The target was a DUF309 domain-containing protein from Nautiliaceae.

Target sequence: MNEFEKYKQYIINGQYFEAHEVLEEVWQELRKTDDEIQWAYKGLINAAVAMELKKRKRKEEVYKMVWGNFEKYRKFYELSEEIKKTAEFAEKYKPF

Starting nanobody (both chains numbered sequentially): QVQLVESGGGLVRTGGSLRLSCAASGSPVVINTAKWYRQAPGLQREWIATIYFSGRVRYASSVEGRFTGSRENEETVYLYLNNLEPEDTAVYYCEVQTLQDNPDYWGQGTQVTVSS

A model of the two together, with the target as the first chain:
């Protein structure tokens, strides 16, 4: 099961922290490069964190801002069909 | 603009304790990962702890068991320094990776001085 399938499965299970972790591992290597795909990972990470912050009952202002980062990177989700579908999946879990 | 401020350093006797803080400020910001480093004069900067988004912490072997990292909230992390020794004397820095961008941010550091 690849990182996007794990991410989706973790989100289905309400394990938003774990969803963040699985993409974070890949993003840490990608951020050392000029590959634009790093921003797609950053966006999906922010979606999971926004879900987690709401689950932890943090201020709405904070998790709305974090979700805004997911929206900011929308153009990068077109870099692959798999990422595009993963972003569409994450949208269904918008925490507000 | 994200700004980091370390605080909580000071002069303490051997065996003493301090709590260091690293706070991100400016606009709403979420710390993804915070790392603590220290640097004594003339020496290389030494990694001592990483505090992850979950609150999980990894430590350098030199400080494990004596230092404890924790996350207070989305904008602030701590490093508790216990059983301090003169060898722990250094400027302590935090490095923060935020959720909204790629660059790492550094504070100016806070001095810890441990006397005999």
């Amino acid at each position: 099961m690849n990182e996007f399938e794990k991410y989706k499965q973790y989100i289905i299970n309400g394990q938003y922290f774990e969803a963040h972790e699985v993409l974070e591992e890949v993003w840490q290597e990608l951020r050392k490069t000029d590959d634009e795909i790093q921003w797609a990972y950053k966006g999906l990470i922010n979606a999971a964190v926004a879900m987690e912050l709401k689950k932890r009952k943090r201020k709405e202002e904070v998790y709305k801002m974090v979700w805004g980062n997911f929206e900011k990177y929308r153009k990068f989700y077109e870099l692959s069909e798999e990422i595009k579908k993963t972003a569409e999946f994450a949208e269904k879990y918008k925490p507000f | 603009q994200v700004q980091l401020v370390e605080s909580g350093g000071g002069l303490v006797r051997t065996g003493g304790s301090l709590r260091l803080s690293c706070a991100a400020s400016g606009s709403p910001v979420v710390i993804n990962t915070a790392k603590w480093y220290r640097q004594a004069p003339g020496l290389q900067r030494e990694w001592i702890a990483t505090i992850y988004f979950s609150g999980r912490v990894r430590y350098a072997s030199s400080v494990e068991g004596r230092f404890t990292g924790s996350r207070e909230n989305e904008e602030t992390v701590y490093l508790y320094l216990n059983n301090l020794e003169p060898e722990d004397t250094a400027v302590y820095y935090c490095e923060v990776q935020t959720l909204q961008d790629n660059p790492d941010y550094w504070g100016q550091g806070t001095q810890v001085t441990v006397s005999s």

All structures and effects described here were computed, and none was measured in an experiment.

The first mutant combined Asn32Ser and Gln97Asn and was a poorer predicted binder than the starting design, the initial reference. Asn32 in CDR1 had hydrogen-bonded to the target's His20 and Glu24, while Gln97 in CDR3 had lain against its Trp27 and bonded to its Gln28. The shorter side chains may have fallen out of reach, but the mutant could not be placed reliably.

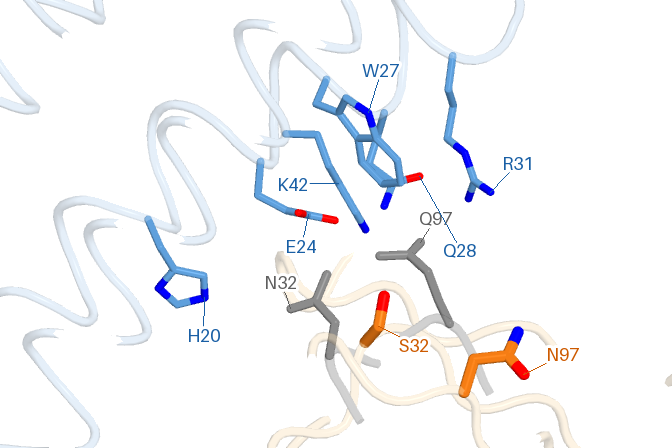
Gln97Asn and Asn32Ser, with old side chains gray, new ones orange and target residues, including His20, Glu24, Trp27 and Gln28, blue. Throughout, dashed lines are the polar contacts of just the one model drawn; only those that persist from model to model count as bonds in the text.

Leu99Asp with Asp104Glu, both in CDR3, was less likely to bind, by the model. No dependable complex emerged. Leu99 had rested on the target's Val49, where a carboxylate would probably be costly to bury. Glutamate kept the charge of Asp104, which had paired with the target's Arg31, but lengthened its reach.

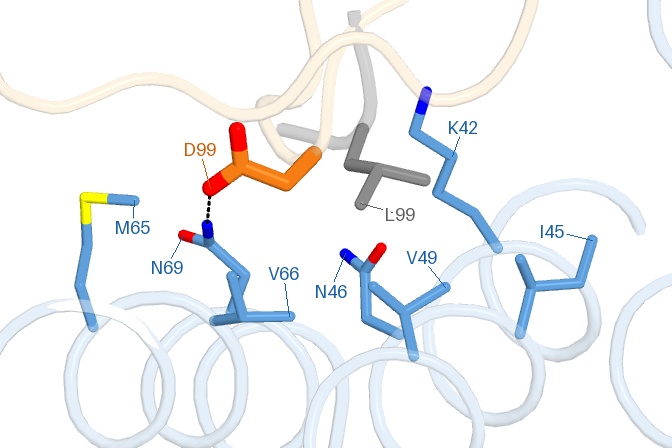
Leu99Asp near target Ile45, Asn46 and Val49.

Asn102Arg and Asp104Arg together gave a poorer predicted binder with an uncertain position on the target. Both original CDR3 residues had engaged the target's Arg31, through hydrogen bonds and a salt bridge respectively, so two added positive charges plausibly repelled it.

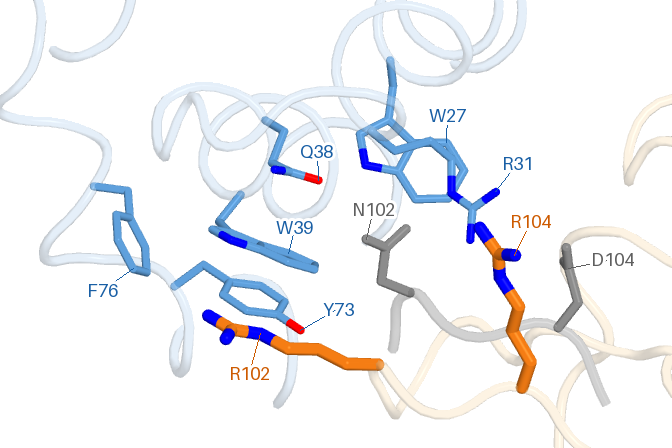
Asn102Arg and Asp104Arg near target Arg31, Gln38 and Trp39.

The mutant carrying Ser54Gly and Leu99Phe was a far better predicted binder and became the reference. Leu99 had contacted the target's Val49 and made a backbone hydrogen bond to Asn46. Phenylalanine kept both, extended to His20 and Ile45, and added a backbone bond to Lys42. In CDR2, Gly54 only grazed the target's Phe17 and Arg56, where serine had pressed against Phe17, and the binder's Phe53 gained contact with the target's Leu53. Fuller burial by the new ring was a likely contributor, although the swaps were not separated.

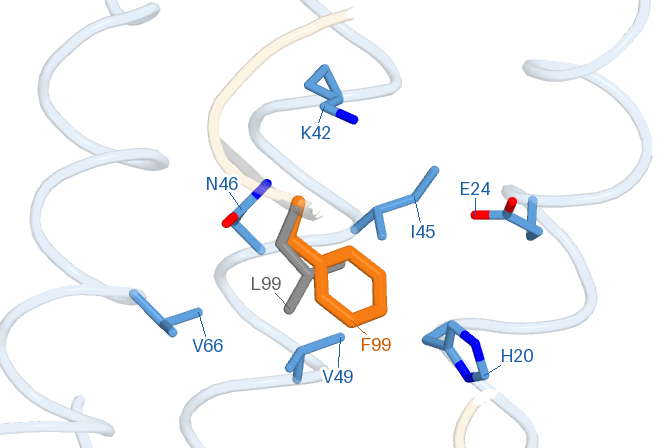
Leu99Phe among target His20, Lys42, Ile45, Asn46 and Val49.

Pro28Gly, Val57Thr and Thr98Ile made the nanobody less likely to bind, by the model. In CDR1, glycine gave up most of proline's contact with the target's Met65. Position 57 in CDR2 had no consistent partner before or after, and position 98 in CDR3 kept its backbone bond to the target's Lys42. These small differences did not identify a cause.

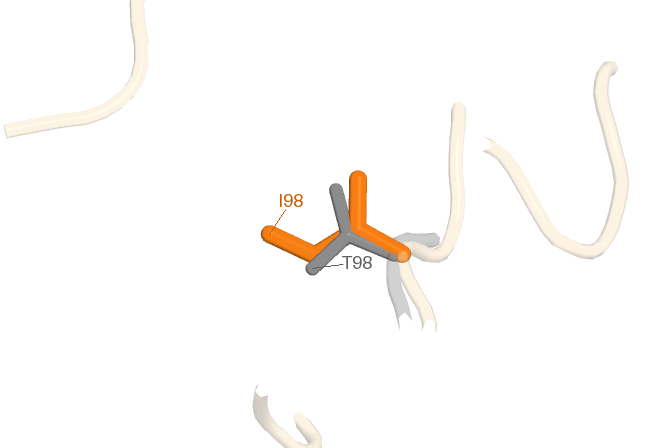
Thr98Ile, with no target residue close enough to be drawn.

Phe53Thr with Gly54Ala yielded a much poorer predicted binder, for which no reliable complex was obtained. Phe53 had covered the target's Phe17, His20, Val49 and Leu53. Threonine was probably too small and polar for this largely hydrophobic patch, and alanine may have restricted the loop.

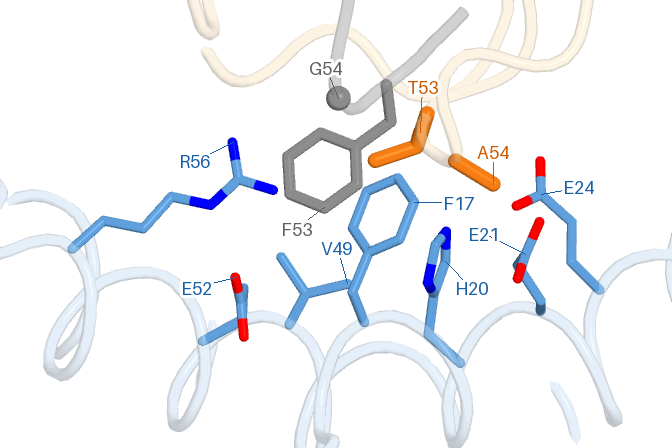
Phe53Thr and Gly54Ala near target Phe17, His20 and Val49.

With Pro28Leu and Phe53Arg, binding was far less likely, by the model, and the binding mode was unresolved. Leucine kept a nonpolar group at the position facing the target's Met65. Arginine, however, replaced the ring on the hydrophobic patch with a charge near the target's Arg56, which seemed the larger disruption.

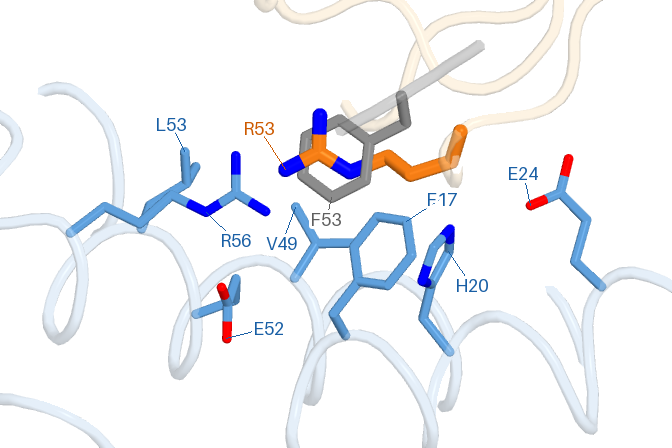
Phe53Arg near target Phe17, Val49, Leu53 and Arg56.

Combining Pro28Phe, Asn32Asp and Phe99Leu produced a poorer predicted binder. Phe28 still lay on the target's Met65. Asp32 bonded to the target's His20 instead of Glu24, whose negative charge now sat close to its own. Leu99 reached the target's Val66 but lost His20, Ile45 and the backbone bond to Lys42. Elsewhere, the binder's Gln97 traded the target's Trp27 for a bond to Gln28, and the binder's Asn102 bonded to that tryptophan. Charge repulsion and the missing ring at 99 were both plausible causes.

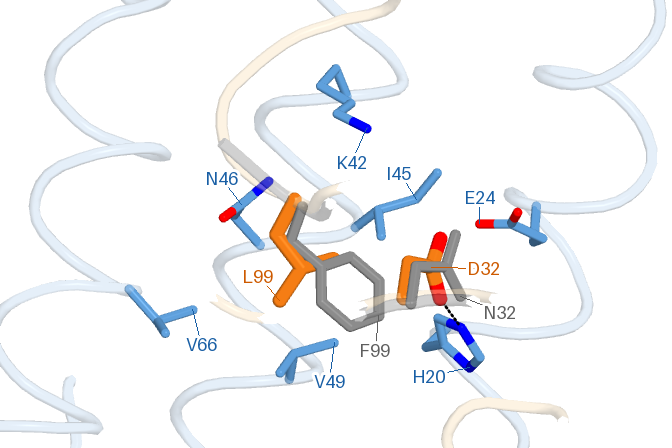
Phe99Leu and Asn32Asp near target His20, Glu24, Ile45, Val49 and Val66.

Asn102Ile plus Asp104Phe was far less likely to bind, by the model, and could not be positioned with confidence. The nonpolar side chains could reproduce neither the bond from Asn102 to the target's Gln38 nor the salt bridge from Asp104 to its Arg31. Their bulk may also have crowded the site.

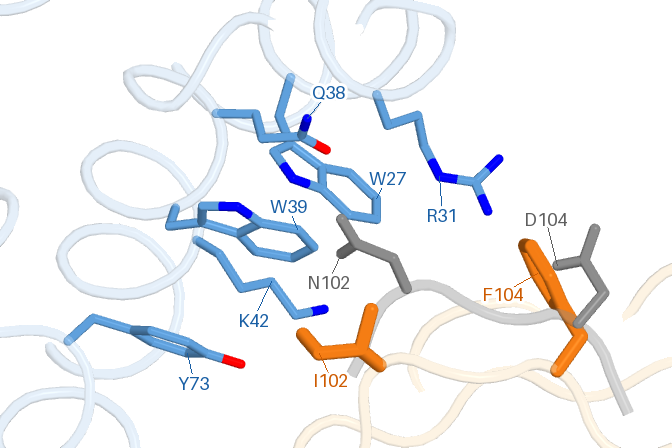
Asn102Ile and Asp104Phe near target Arg31, Gln38 and Trp39.

The Pro28Ile and Gln97Val mutant was a poorer predicted binder. Isoleucine kept the target's Met65 and added Glu61, while valine leaned on its Trp27 as glutamine had. The contacts offered no clear explanation.

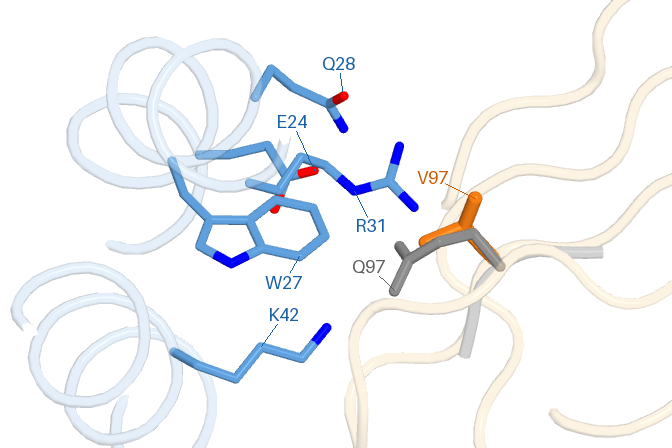
Gln97Val near target Trp27 and Gln28.

Swapping the same positions to Pro28Gln and Gln97Tyr made binding much less likely, by the model. No trustworthy structure resulted. Glutamine introduced a polar group opposite the target's Met65, and tyrosine may have been too large for the space beside its Trp27.

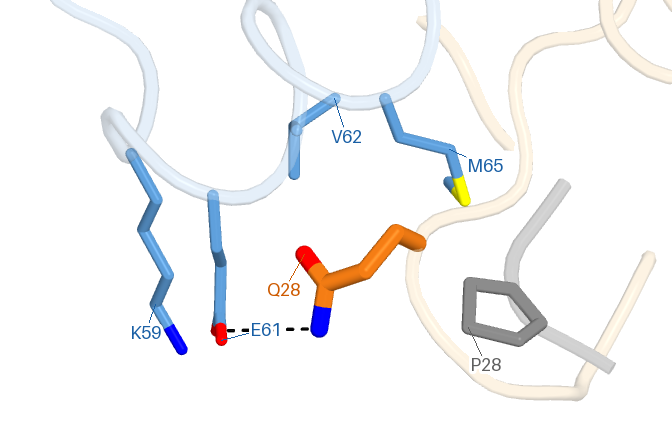
Pro28Gln near target Glu61, Val62 and Met65.

Gly54Lys and Asn102Lys gave a far poorer predicted binder with no settled orientation. Gly54 had sat near the target's Arg56, and Asn102 against its Arg31 and Trp39. Each lysine thus brought length and positive charge toward an arginine, probably unfavorably.

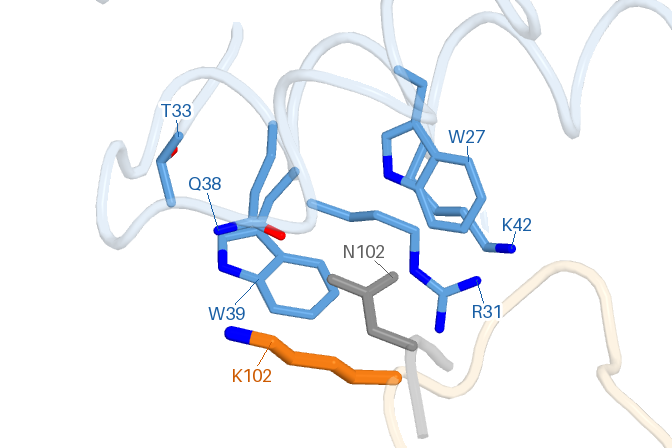
Asn102Lys near target Arg31, Gln38 and Trp39.

A mutant with Gly54Ala, Thr98Glu and Pro103Leu was far less likely to bind, by the model, and its placement was unreliable. Gly54 had only brushed the target, Thr98 had bonded through its backbone, and Pro103 in CDR3 had lacked a stable partner. Lost side-chain contacts therefore explained little, though loop shape may have changed.

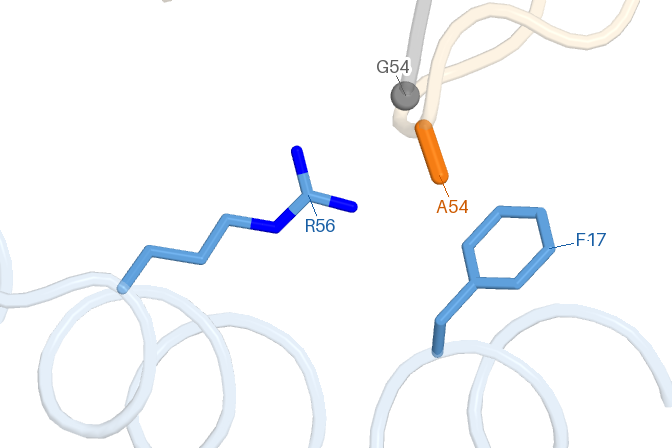
Gly54Ala near target Phe17 and Arg56.

Phe99Leu, Gln100Leu and Asp104His resulted in a much poorer predicted binder without a credible complex. The swaps removed the ring at 99 and the negative charge facing the target's Arg31, either of which could have mattered. They also replaced Gln100 in CDR3, which had touched the target's Met65 and made backbone bonds to its Lys72 and Tyr73.

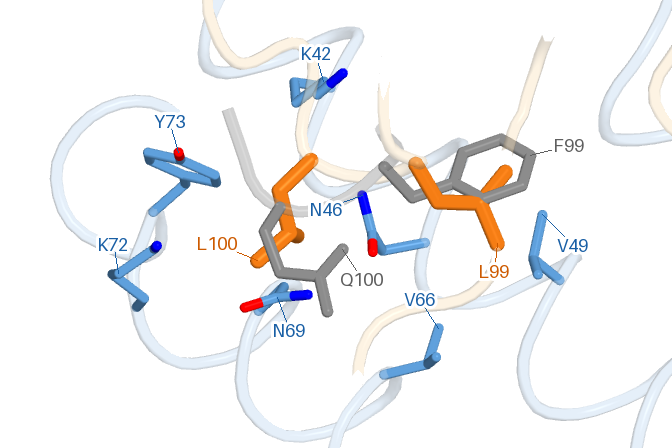
Gln100Leu and Phe99Leu, laid onto the earlier design's pose, near target Val49, Lys72 and Tyr73.

By the model, Thr98Arg with Asn102Thr was far less likely to bind. Its position on the target was undetermined. Arginine added positive charge at a residue whose backbone had bonded to the target's Lys42, and branched threonine may have fitted badly where Asn102 had met its Gln38 and Trp39.

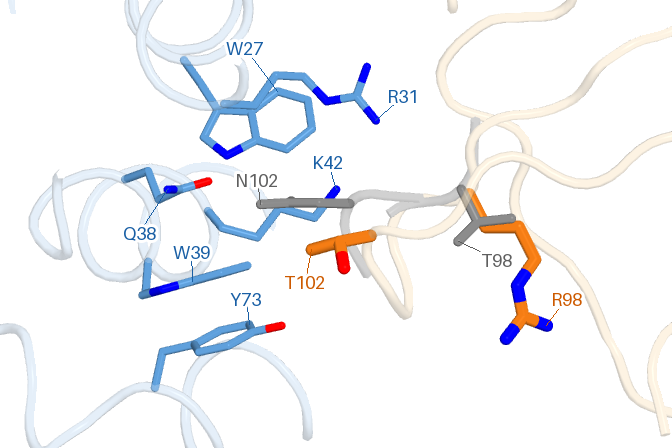
Asn102Thr and Thr98Arg near target Gln38, Trp39 and Lys42.

Val29Ala and Asp101His made a far poorer predicted binder. Position 29 in CDR1 still skimmed the target's Met65, and position 101 in CDR3 kept its backbone bond to Lys42. The binder's Gln100 lost its bond to the target's Lys72 and gained contact with Asn69. These shifts hardly accounted for so large a drop, but removing a negative charge near the target's lysines may have contributed.

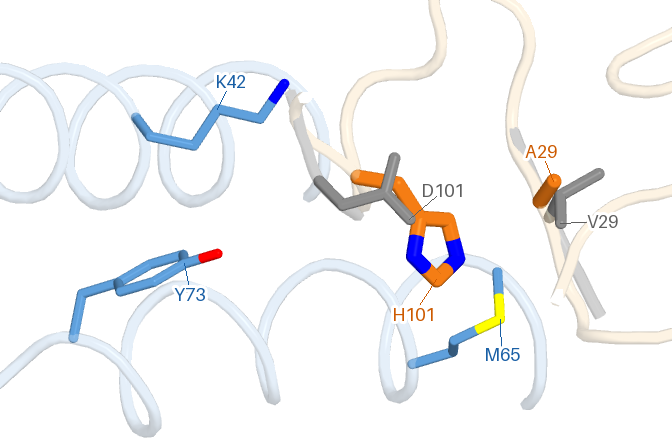
Asp101His and Val29Ala near target Lys42, Met65 and Tyr73.

The mutant with Pro28Gly, Asn102Ala and Pro103Asn was more likely to bind, by the model, and replaced the reference. Alanine lost the bond to the target's Gln38 but kept the backbone bond to Arg31 and nestled against Trp27 as well as Trp39. Asn103 lightly touched that arginine, and Gly28 again gave up most contact with the target's Met65. A small side chain may have suited the two tryptophans, consistent with the declines in mutants bearing Arg, Ile, Lys or Thr at 102, although no swap was isolated.

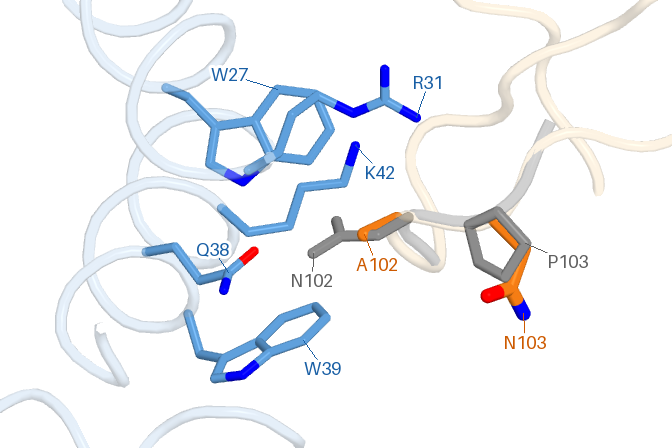
Asn102Ala and Pro103Asn near target Trp27, Arg31 and Trp39.

Thr33Ile with Thr98Ile was a better predicted binder than this new reference and was carried forward. In CDR1, Ile33 lightly met the target's Glu24 and Gln28, where threonine had made no lasting contact. Ile98 retained the backbone bond to the target's Lys42, and the binder's Phe99 picked up one to the same lysine. The binder's Gln97 left the target's Trp27 and bonded to Gln28. A subtle reseating of the loops was a possible explanation, but Thr98Ile had also appeared in a poorer mutant, so its own effect remained unclear.

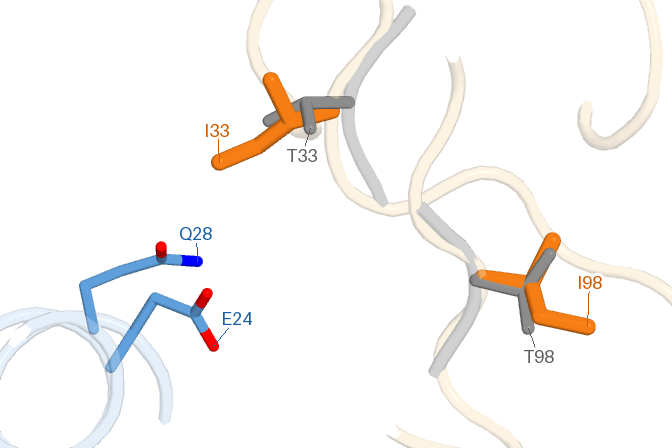
Thr98Ile and Thr33Ile near target Glu24 and Gln28.

This design was the best overall and a far better predicted binder than the start, with a confidently modelled interface. It carried Pro28Gly, Thr33Ile, Ser54Gly, Thr98Ile, Leu99Phe, Asn102Ala and Pro103Asn.

Final sequence: QVQLVESGGGLVRTGGSLRLSCAASGSGVVINIAKWYRQAPGLQREWIATIYFGGRVRYASSVEGRFTGSRENEETVYLYLNNLEPEDTAVYYCEVQIFQDANDYWGQGTQVTVSS

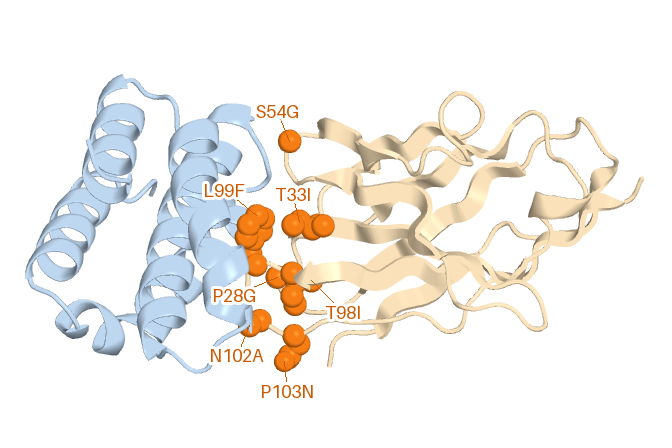
The whole final complex, with the target pale blue, the binder pale orange and side chains that differ from the start as orange spheres.

Bearing in mind that swaps were always tested in combination, the predictions favored aromatic rings at binder positions 53 and 99, covering the helical surface formed by the target's Phe17, His20, Ile45 and Val49. They favored glycine at 54 and a small side chain at 102, against the target's Trp27 and Trp39. The binder's Asn32 and Gln97 supplied neutral hydrogen-bond partners for the target's Glu24 and Gln28. Its Asp104 and the unvaried framework residue Glu74 formed salt bridges with the target's Arg31 and Arg58, respectively. The backbone of binder residues 98 to 101 bonded to the target's Lys42, Asn46, Lys72 and Tyr73, with aspartate retained at 101. The predictions argued against positive charges near the target's arginines and Lys42, an acid beside its Glu24 or Val49, bulk at binder position 102, and loss of either aromatic ring.